# Side-chain substitutions in a minibinder for a MarR family regulator

The site on this MarR family transcriptional regulator from Alphaproteobacteria posed a mixed chemical problem: valine and leucine side chains lay among lysines and polar groups. A binder had to cover the greasy surface without stranding charges or hydrogen-bonding partners. All structures and binding effects here were computed and would need experimental confirmation.

Target sequence: MADISRPSTSPGASPLFLREDEIRRGVELLYFGYTRLTNAIDQVLARQGLGRAHHRALYFIARQPDLTVGELLRLLAITKQSLGRVLKELHERDMVITRPGQVDRRQKLLRLTEKGAALEADLFAQLQEKLSAAYVSAGQESVTGFWHVLEGLVPESDRQMVFDLRKDRD

Starting binder, 64 residues: NKELDDALFYVDLFIEIYAGDDGDIDALFAAIYGSDDDDDNSVSEEDLEEFFYYLALAIALLSQ

A model of the two together, with the target as the first chain:
């Protein structure tokens, strides 16, 4: 009989899943999982002359209409130069617009056009297909564990911003 | 006028990115005239030239 019952050790103990090989496995699975997931949309984006950076901007503008440019910059964590180029290219393709704020008319609030929203919806449907298949195969407990691990990677300073994306809109 | 709308969009975007919602003139100057130490938040020479191009274009179109 393999008796694996042990008393809990101090926080400094190294359980087997914390060995270097297990940590490397996690790094590799994050890389392969993410890159293969996003490969699904690369051709759709390329037909529009767009890339993954444009997709990320479309995604968050769709999720939070009326974001400011500054708020989007914080969500994307990219350079000002990169965001400027992305938004210019999306606007040239009639996919984003700005509107003045209702309270502070100096604010520039981002929205997708109907064309931008249609592209974002198509891209999400493809991601949804891939993730849904993986979730069904893994089962609920694994999906919940997956979310817990990923949330552990989000810095404390960013957690409110990430959680706010999940709020239902009335 | 699409050409005017695009020029105004880029001018407003540049200001919003580098001066923020409050129009912080000191931050704008720091971004434009800041060090060349590869700070990704400074304005590139190409982006600055493009800003002035669209600003001039917007002025010309509004003057018609």
């Amino acid at each position: 009989m393999a008796d694996i019952s042990r008393p809990s050790t101090s926080p400094g103990a190294s359980p087997l899943f914390l060995r270097e090989d297990e940590i490397r496995r996690g790094v590799e699975l994050l890389y392969f999982g993410y890159t293969r997931l996003t490969n699904a949309i690369d051709q759709v984006l390329a037909r529009q002359g767009l890339g993954r950076a444009h997709h990320r901007a479309l995604y968050f503008i769709a999720r939070q209409p009326d974001l400011t440019v500054g708020e989007l910059l914080r969500l994307l964590a990219i350079t000002k130069q990169s965001l400027g180029r992305v938004l210019k290219e999306l606007h040239e393709r009639d996919m984003v617009i700005t509107r003045p704020g209702q309270v502070d008319r100096r604010q520039k609030l981002l929205r997708l056009t109907e064309k931008g929203a249609a592209l974002e919806a198509d891209l999400f449907a493809q991601l949804q297909e891939k993730l849904s298949a993986a979730y069904v195969s893994a089962g609920q407990e694994s999906v919940t564990g997956f979310w817990h691990v990923l949330e552990g990677l989000v810095p404390e300073s960013d957690r409110q911003m990430v959680f706010d994306l999940r709020k239902d809109r009335d | 006028n699409k050409e005017l709308d695009d020029a105004l969009f880029y001018v407003d975007l540049f200001i919003e990115i580098y001066a923020g919602d409050d129009g912080d003139i000191d931050a704008l100057f720091a971004a434009i005239y800041g060090s060349d130490d590869d700070d990704d938040n400074s304005v590139s020479e190409e982006d600055l030239e493009e800003f002035f191009y669209y600003l001039a274009l917007a002025i010309a179109l509004l003057s018609q």

The binder's first helix lay across target Val69, Gly84 and Leu87, while a loop approached target Thr79 to Gln81 and the third helix met target Lys88. Each candidate was made from, and compared with, the best design so far, called the parent sequence. Residues belong to the binder unless marked as the target's.

## Candidate 1

Glutamate went in place of Asp47, which grazed target Gln81, and methionine in place of Glu50, which formed a salt bridge with target Lys88. The pair was predicted to boost binding and was kept. Glu47 packed against that glutamine and Met50 against the lysine, although Asp12 lost its packing on target Lys108. Added nonpolar contact may have outweighed the lost salt bridge.

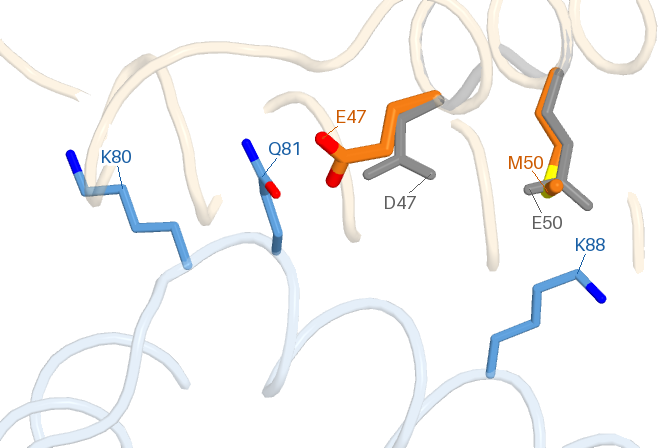
Methionine at 50 and glutamate at 47 near target Lys80, Gln81 and Lys88, with old side chains gray, new ones orange and target residues blue. Each close-up shows one of several predicted models, with close polar atoms joined by dashes; the description keeps to bonds found in a majority of the models.

## Candidate 2

In the first helix, threonine replaced Asp6, a hydrogen-bond partner of target His91, and tryptophan replaced Tyr18, which rested on target Lys80. The candidate was predicted to bind worse and was dropped. No reliable binding arrangement emerged, leaving the cause unresolved.

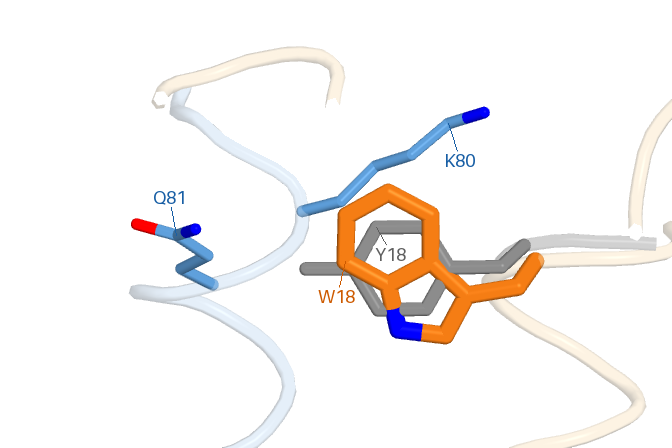
Tryptophan in place of Tyr18, beside target Lys80 and Gln81.

## Candidate 3

Two loop aspartates became glutamates: Asp21, at the fringe of target Thr68, and Asp40, packed against target Thr79. The modelled interface improved, and this became the parent sequence. Glu40 kept its packing, and Asn41 gained a hydrogen bond to the backbone of target Lys80. A better-seated loop perhaps offset Glu21 approaching the like charge of target Asp104, and Phe9 slipping off target Thr98.

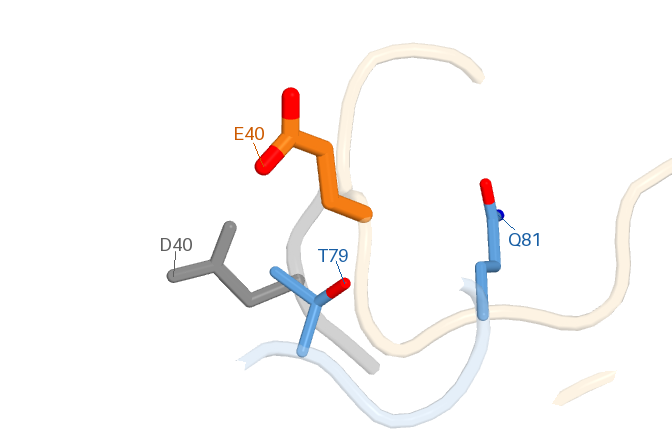
Glutamate in place of Asp40, beside target Thr79 and Gln81.

## Candidate 4

Serine was put in place of Glu16 and leucine in place of Ile17. Both old residues touched target Val69, and Ile17 also met target Lys80. These substitutions were expected to enhance affinity and were carried forward. The packing survived, and Leu17 added a backbone hydrogen bond with the lysine. Glu21 now packed and hydrogen-bonded with target Thr68, and Phe9 regained target Thr98, suggesting that the helix had settled more snugly.

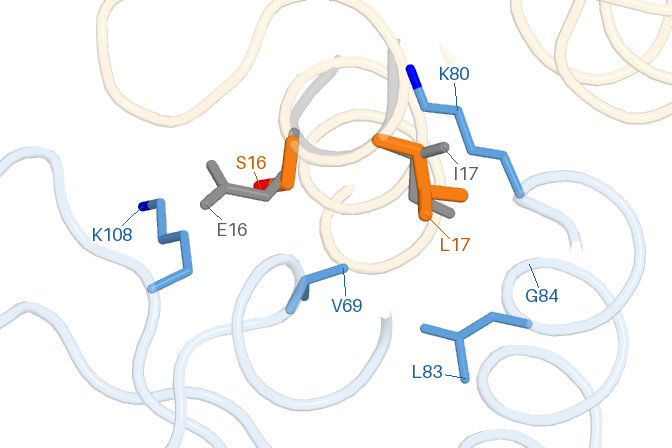
Leucine at 17 and serine at 16, near target Val69, Lys80, Leu83 and Lys108.

## Candidate 5

Lys2, hydrogen-bonded to the backbone of target His91 and Glu92, became serine, while Leu17, against target Val69 and Lys80, became tryptophan. Predicted binding diminished sharply, so the parent sequence stood. The complex could not be modelled with confidence. An indole may have been too large at 17, or serine too short at 2.

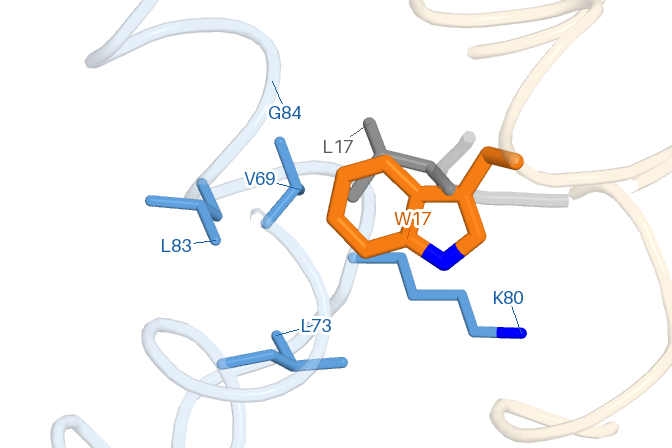
Tryptophan in place of Leu17, among target Val69, Leu73, Lys80 and Leu83.

## Candidate 6

This candidate had glutamate in place of Asp6, the partner of target His91, and leucine in place of Phe9, which lay against target Leu87, His91 and Thr98. It was predicted to bind far worse and was discarded. No trustworthy pose was found. Losing the broad ring or lengthening the acid could each have disturbed the fit around the histidine.

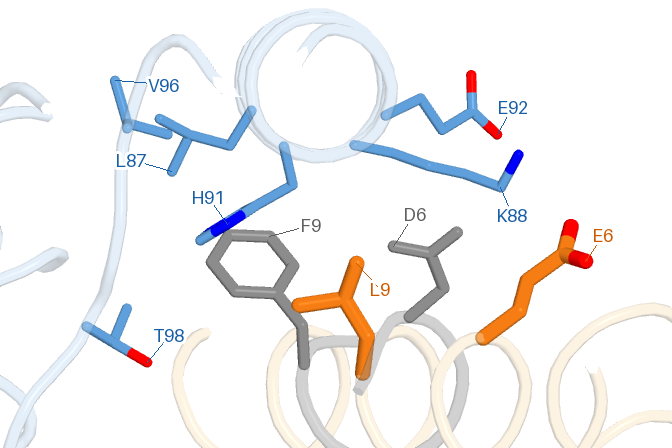
Leucine at 9 and glutamate at 6, near target Leu87, His91, Val96 and Thr98.

## Candidate 7

Glutamine replaced Asp12, salt-bridged to target Lys108. Tyrosine replaced Asn41, which touched target Thr79 and hydrogen-bonded to the backbone of target Lys80. The modelled interface deteriorated, and neither was kept. Both new residues only brushed the target, while the Glu21 hydrogen bond and Glu40 packing disappeared. A neutral amide cannot form a salt bridge, and the bulky ring may have unseated the loop.

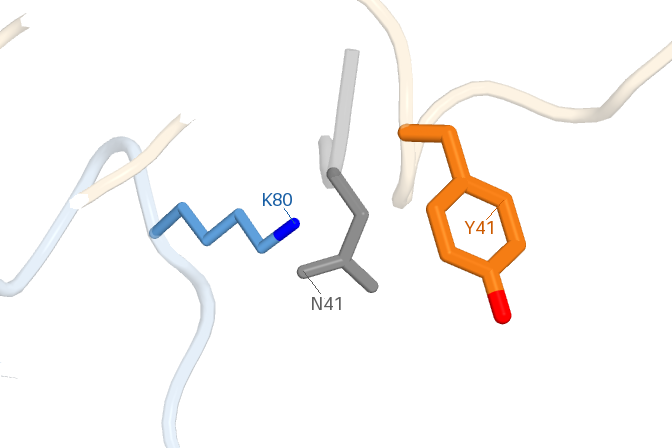
Tyrosine in place of Asn41 near target Lys80, with the old binder laid onto the new pose.

## Candidate 8

Asparagine went in place of Ser16, beside target Val69, and tryptophan in place of Tyr54, which leaned on target Lys88. The combination was expected to reduce affinity and was set aside. Asn16 still touched the valine, but Trp54 found no stable partner, and Lys2 lost its bond to target Glu92. Those losses may have accounted for the decline.

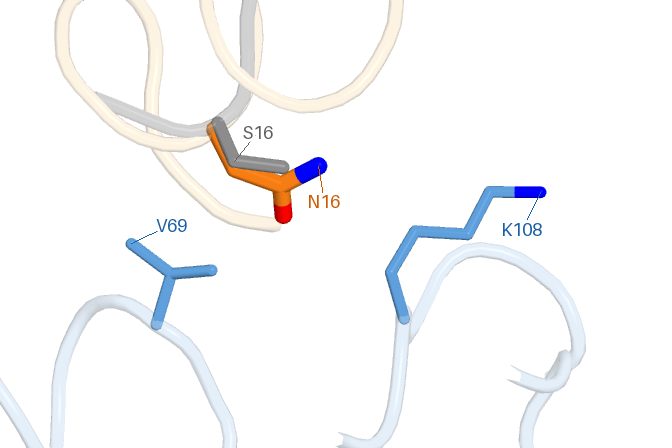
Asparagine in place of Ser16, near target Val69 and Lys108.

## Candidate 9

Histidine replaced Phe9 against target Leu87, His91 and Thr98. Tyrosine replaced Glu40, which packed on target Thr79 and shared a backbone hydrogen bond with target Gln81. Expected affinity fell steeply, and the parent sequence remained. The binder's placement was uncertain. A smaller, polar ring plausibly suited the partly greasy patch poorly, though Tyr40 could have contributed.

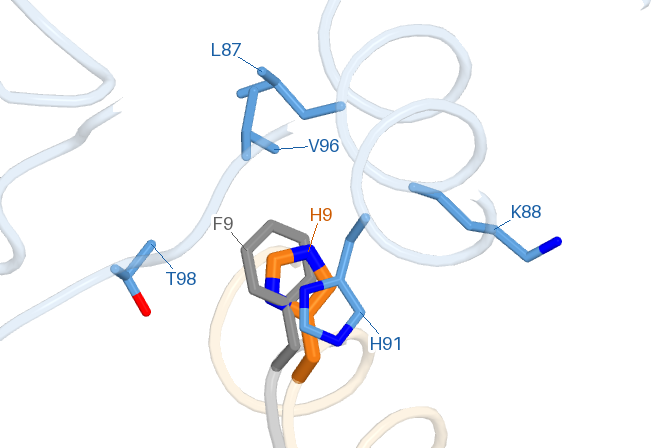
Histidine in place of Phe9, near target Leu87, His91, Val96 and Thr98.

## Candidate 10

Leu17, touching target Val69 and Lys80, reverted to isoleucine, and Asp39, joined to target Gln81 by a backbone hydrogen bond, became asparagine. This version was predicted to bind worse and went no further. Asn39 preserved its bond, whereas Ile17 lost both the valine contact and the hydrogen bond to the lysine. Branching close to the backbone probably fitted less well here.

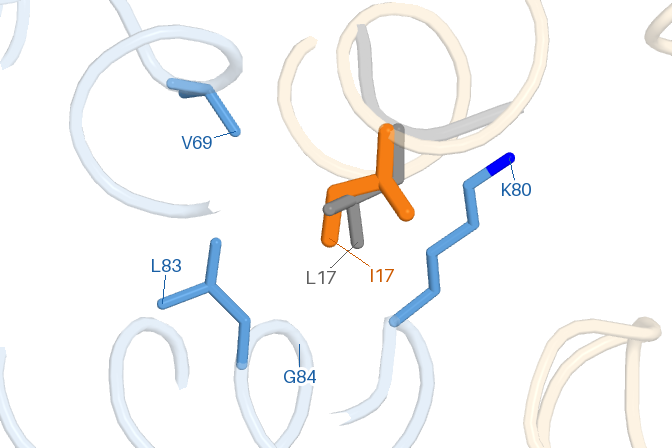
Isoleucine in place of Leu17, near target Val69, Lys80, Leu83 and Gly84.

## Candidate 11

Glutamate went in place of Asp12, which packed and paired with target Lys108, and threonine in place of Glu47, against target Gln81. The changes were predicted to diminish binding and were rejected. Glu12 kept the salt bridge without the packing, and Thr47 scarcely reached the glutamine. Glu40, Asn41 and Ser42 all lost contacts, so a loosened loop may have been the main cost.

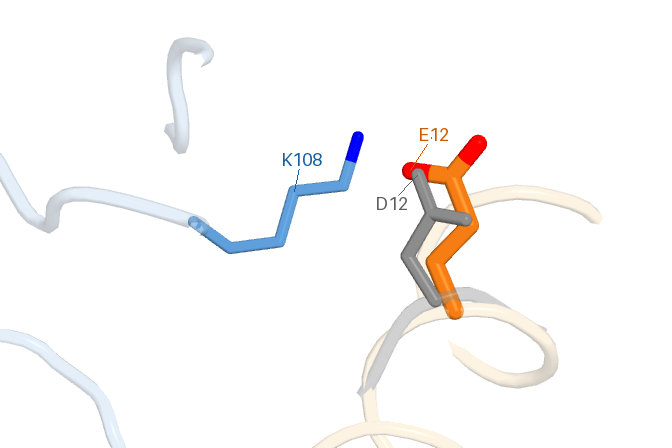
Glutamate in place of Asp12, beside target Lys108.

## Candidate 12

Glutamine replaced Lys2, which bonded to the backbone of target His91 and Glu92, and leucine replaced Ser44, at the edge of target Gln81. The modelled interface deteriorated markedly, so both were dropped. Leu44 packed on the target glutamine, but Gln2 made no lasting contact. Lysine's charged amine may have been useful against the carbonyls at that target helix's end.

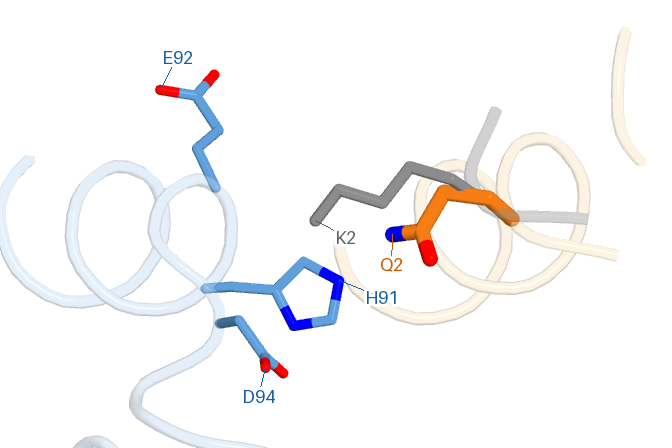
Glutamine in place of Lys2, near target His91, Glu92 and Asp94.

## Candidate 13

Lysine was put in place of Glu47, against target Gln81, and arginine in place of Tyr54, against target Lys88. Much worse binding was predicted, and the parent sequence stayed. Lys47 kept its packing, but Arg54 had no settled contact, Met50 left target Lys88, and Lys2 lost its bond to target Glu92. Added positive charge was probably repelled by this lysine-bearing face.

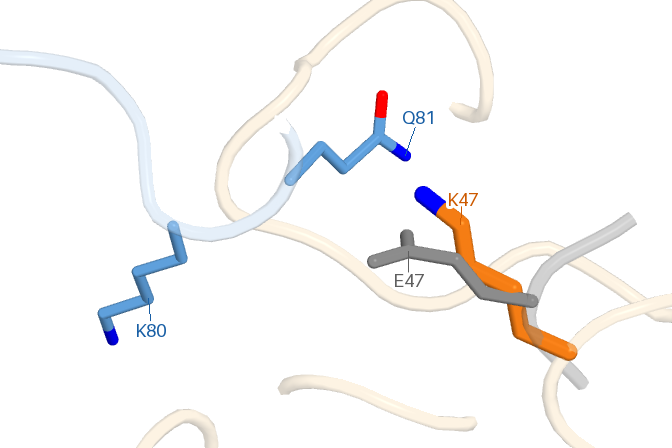
Lysine in place of Glu47, near target Lys80 and Gln81.

## Candidate 14

Asp22, which skimmed target Arg106, became glutamate, and Glu40, in contact with target Thr79 and Gln81, became arginine. Expected affinity was essentially unchanged, and the pair was not adopted. Glu22 remained peripheral, while Arg40 packed on the threonine without the backbone bond to the glutamine. Position 40 apparently tolerated either charge.

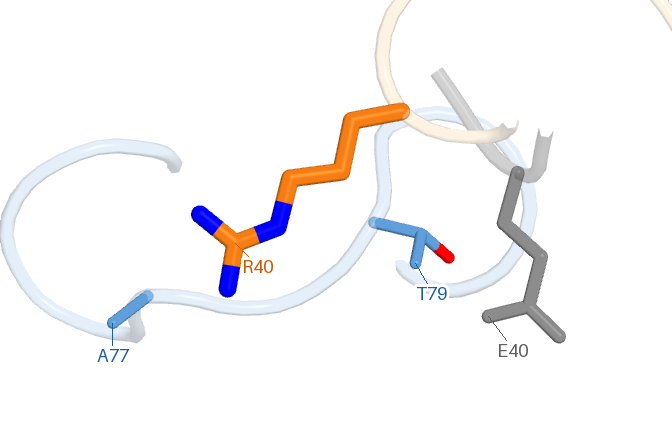
Arginine in place of Glu40 near target Ala77 and Thr79, with the old binder laid onto the new pose.

## Candidate 15

Aspartate returned in place of Glu21, which packed and hydrogen-bonded with target Thr68, and proline replaced Asp37, a loop residue without a steady partner. The candidate was predicted to bind better and became the parent sequence. Asp21 kept those contacts and added a hydrogen bond to the backbone of target Gly70. Phe9 reached target Ile97, although Glu47 and Tyr54 lost their packing. The shorter acid seemed to suit the pose as it now stood, and Pro37, still off the target, may have stiffened the loop.

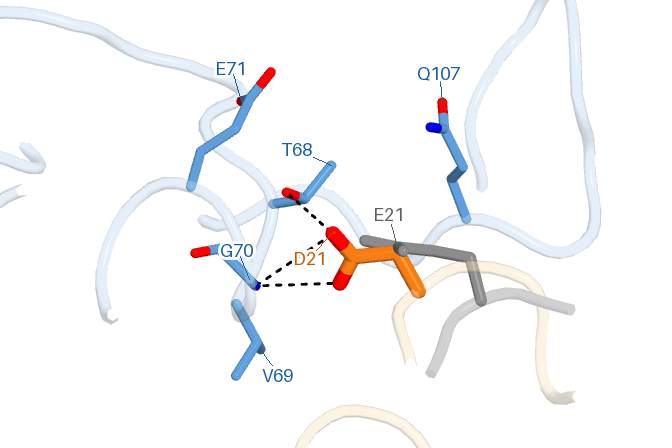
Aspartate in place of Glu21, near target Thr68, Val69, Gly70 and Glu71.

## Candidate 16

Alanine replaced Ser35, which had no persistent target contact, and aspartate replaced Ser42, linked to target Gln81 by a backbone hydrogen bond. The modelled interface held about level, and the parent sequence was retained. Ala35 stayed clear and Asp42 kept the bond, as might be expected of a main-chain interaction.

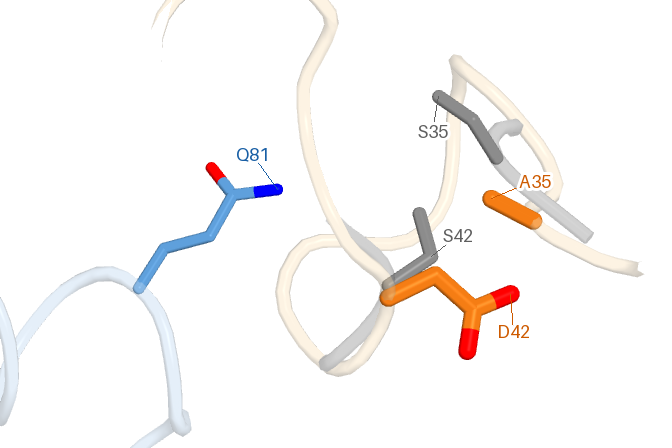
Aspartate at 42 and alanine at 35, shown with target Gln81.

## The resulting design

Candidate 15 was the best overall, with a confidently modelled interface and far better predicted binding than the start. It differed by Ser16, Leu17, Pro37, Glu40, Glu47 and Met50.

Final sequence: NKELDDALFYVDLFISLYAGDDGDIDALFAAIYGSDPDDENSVSEEELEMFFYYLALAIALLSQ

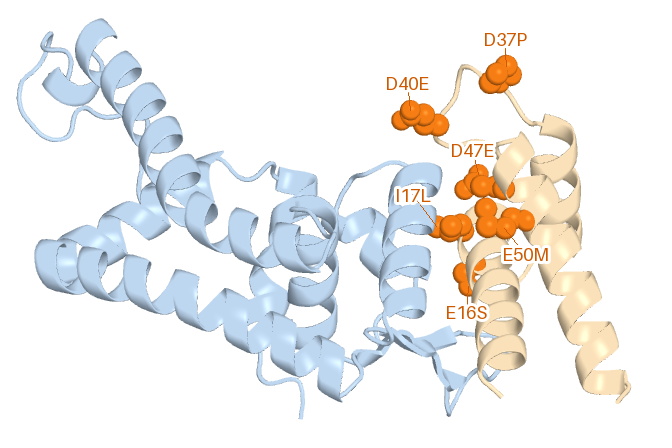
The final complex, with the target pale blue, the binder pale orange and side chains that differ from the start as orange spheres.

## What the predictions favored

Because substitutions came in pairs, individual preferences remained inferences. The first helix carried the nonpolar core: an aromatic Phe9 against target Leu87, His91 and Val96 to Thr98, with Leu13 and Leu17 against target Val69 and a small serine alongside at 16. Tyr18 covered target Lys80, while Tyr10 and Met50 covered target Lys88.

Around that core, the predictions favored short acids: Asp6 for target His91, Asp12 for target Lys108, and Asp21 for target Thr68 and Gly70. The loop from 39 to 42 held target Thr79 to Gln81 largely through backbone hydrogen bonds, with a compact polar asparagine at 41 and more latitude at 40 and 42.

The predictions argued against replacing Lys2 or Phe9, placing bulky rings at 17 or 41, swapping Tyr18 or Tyr54 for tryptophan, and adding positive charge to the third helix where it faced the target's lysines.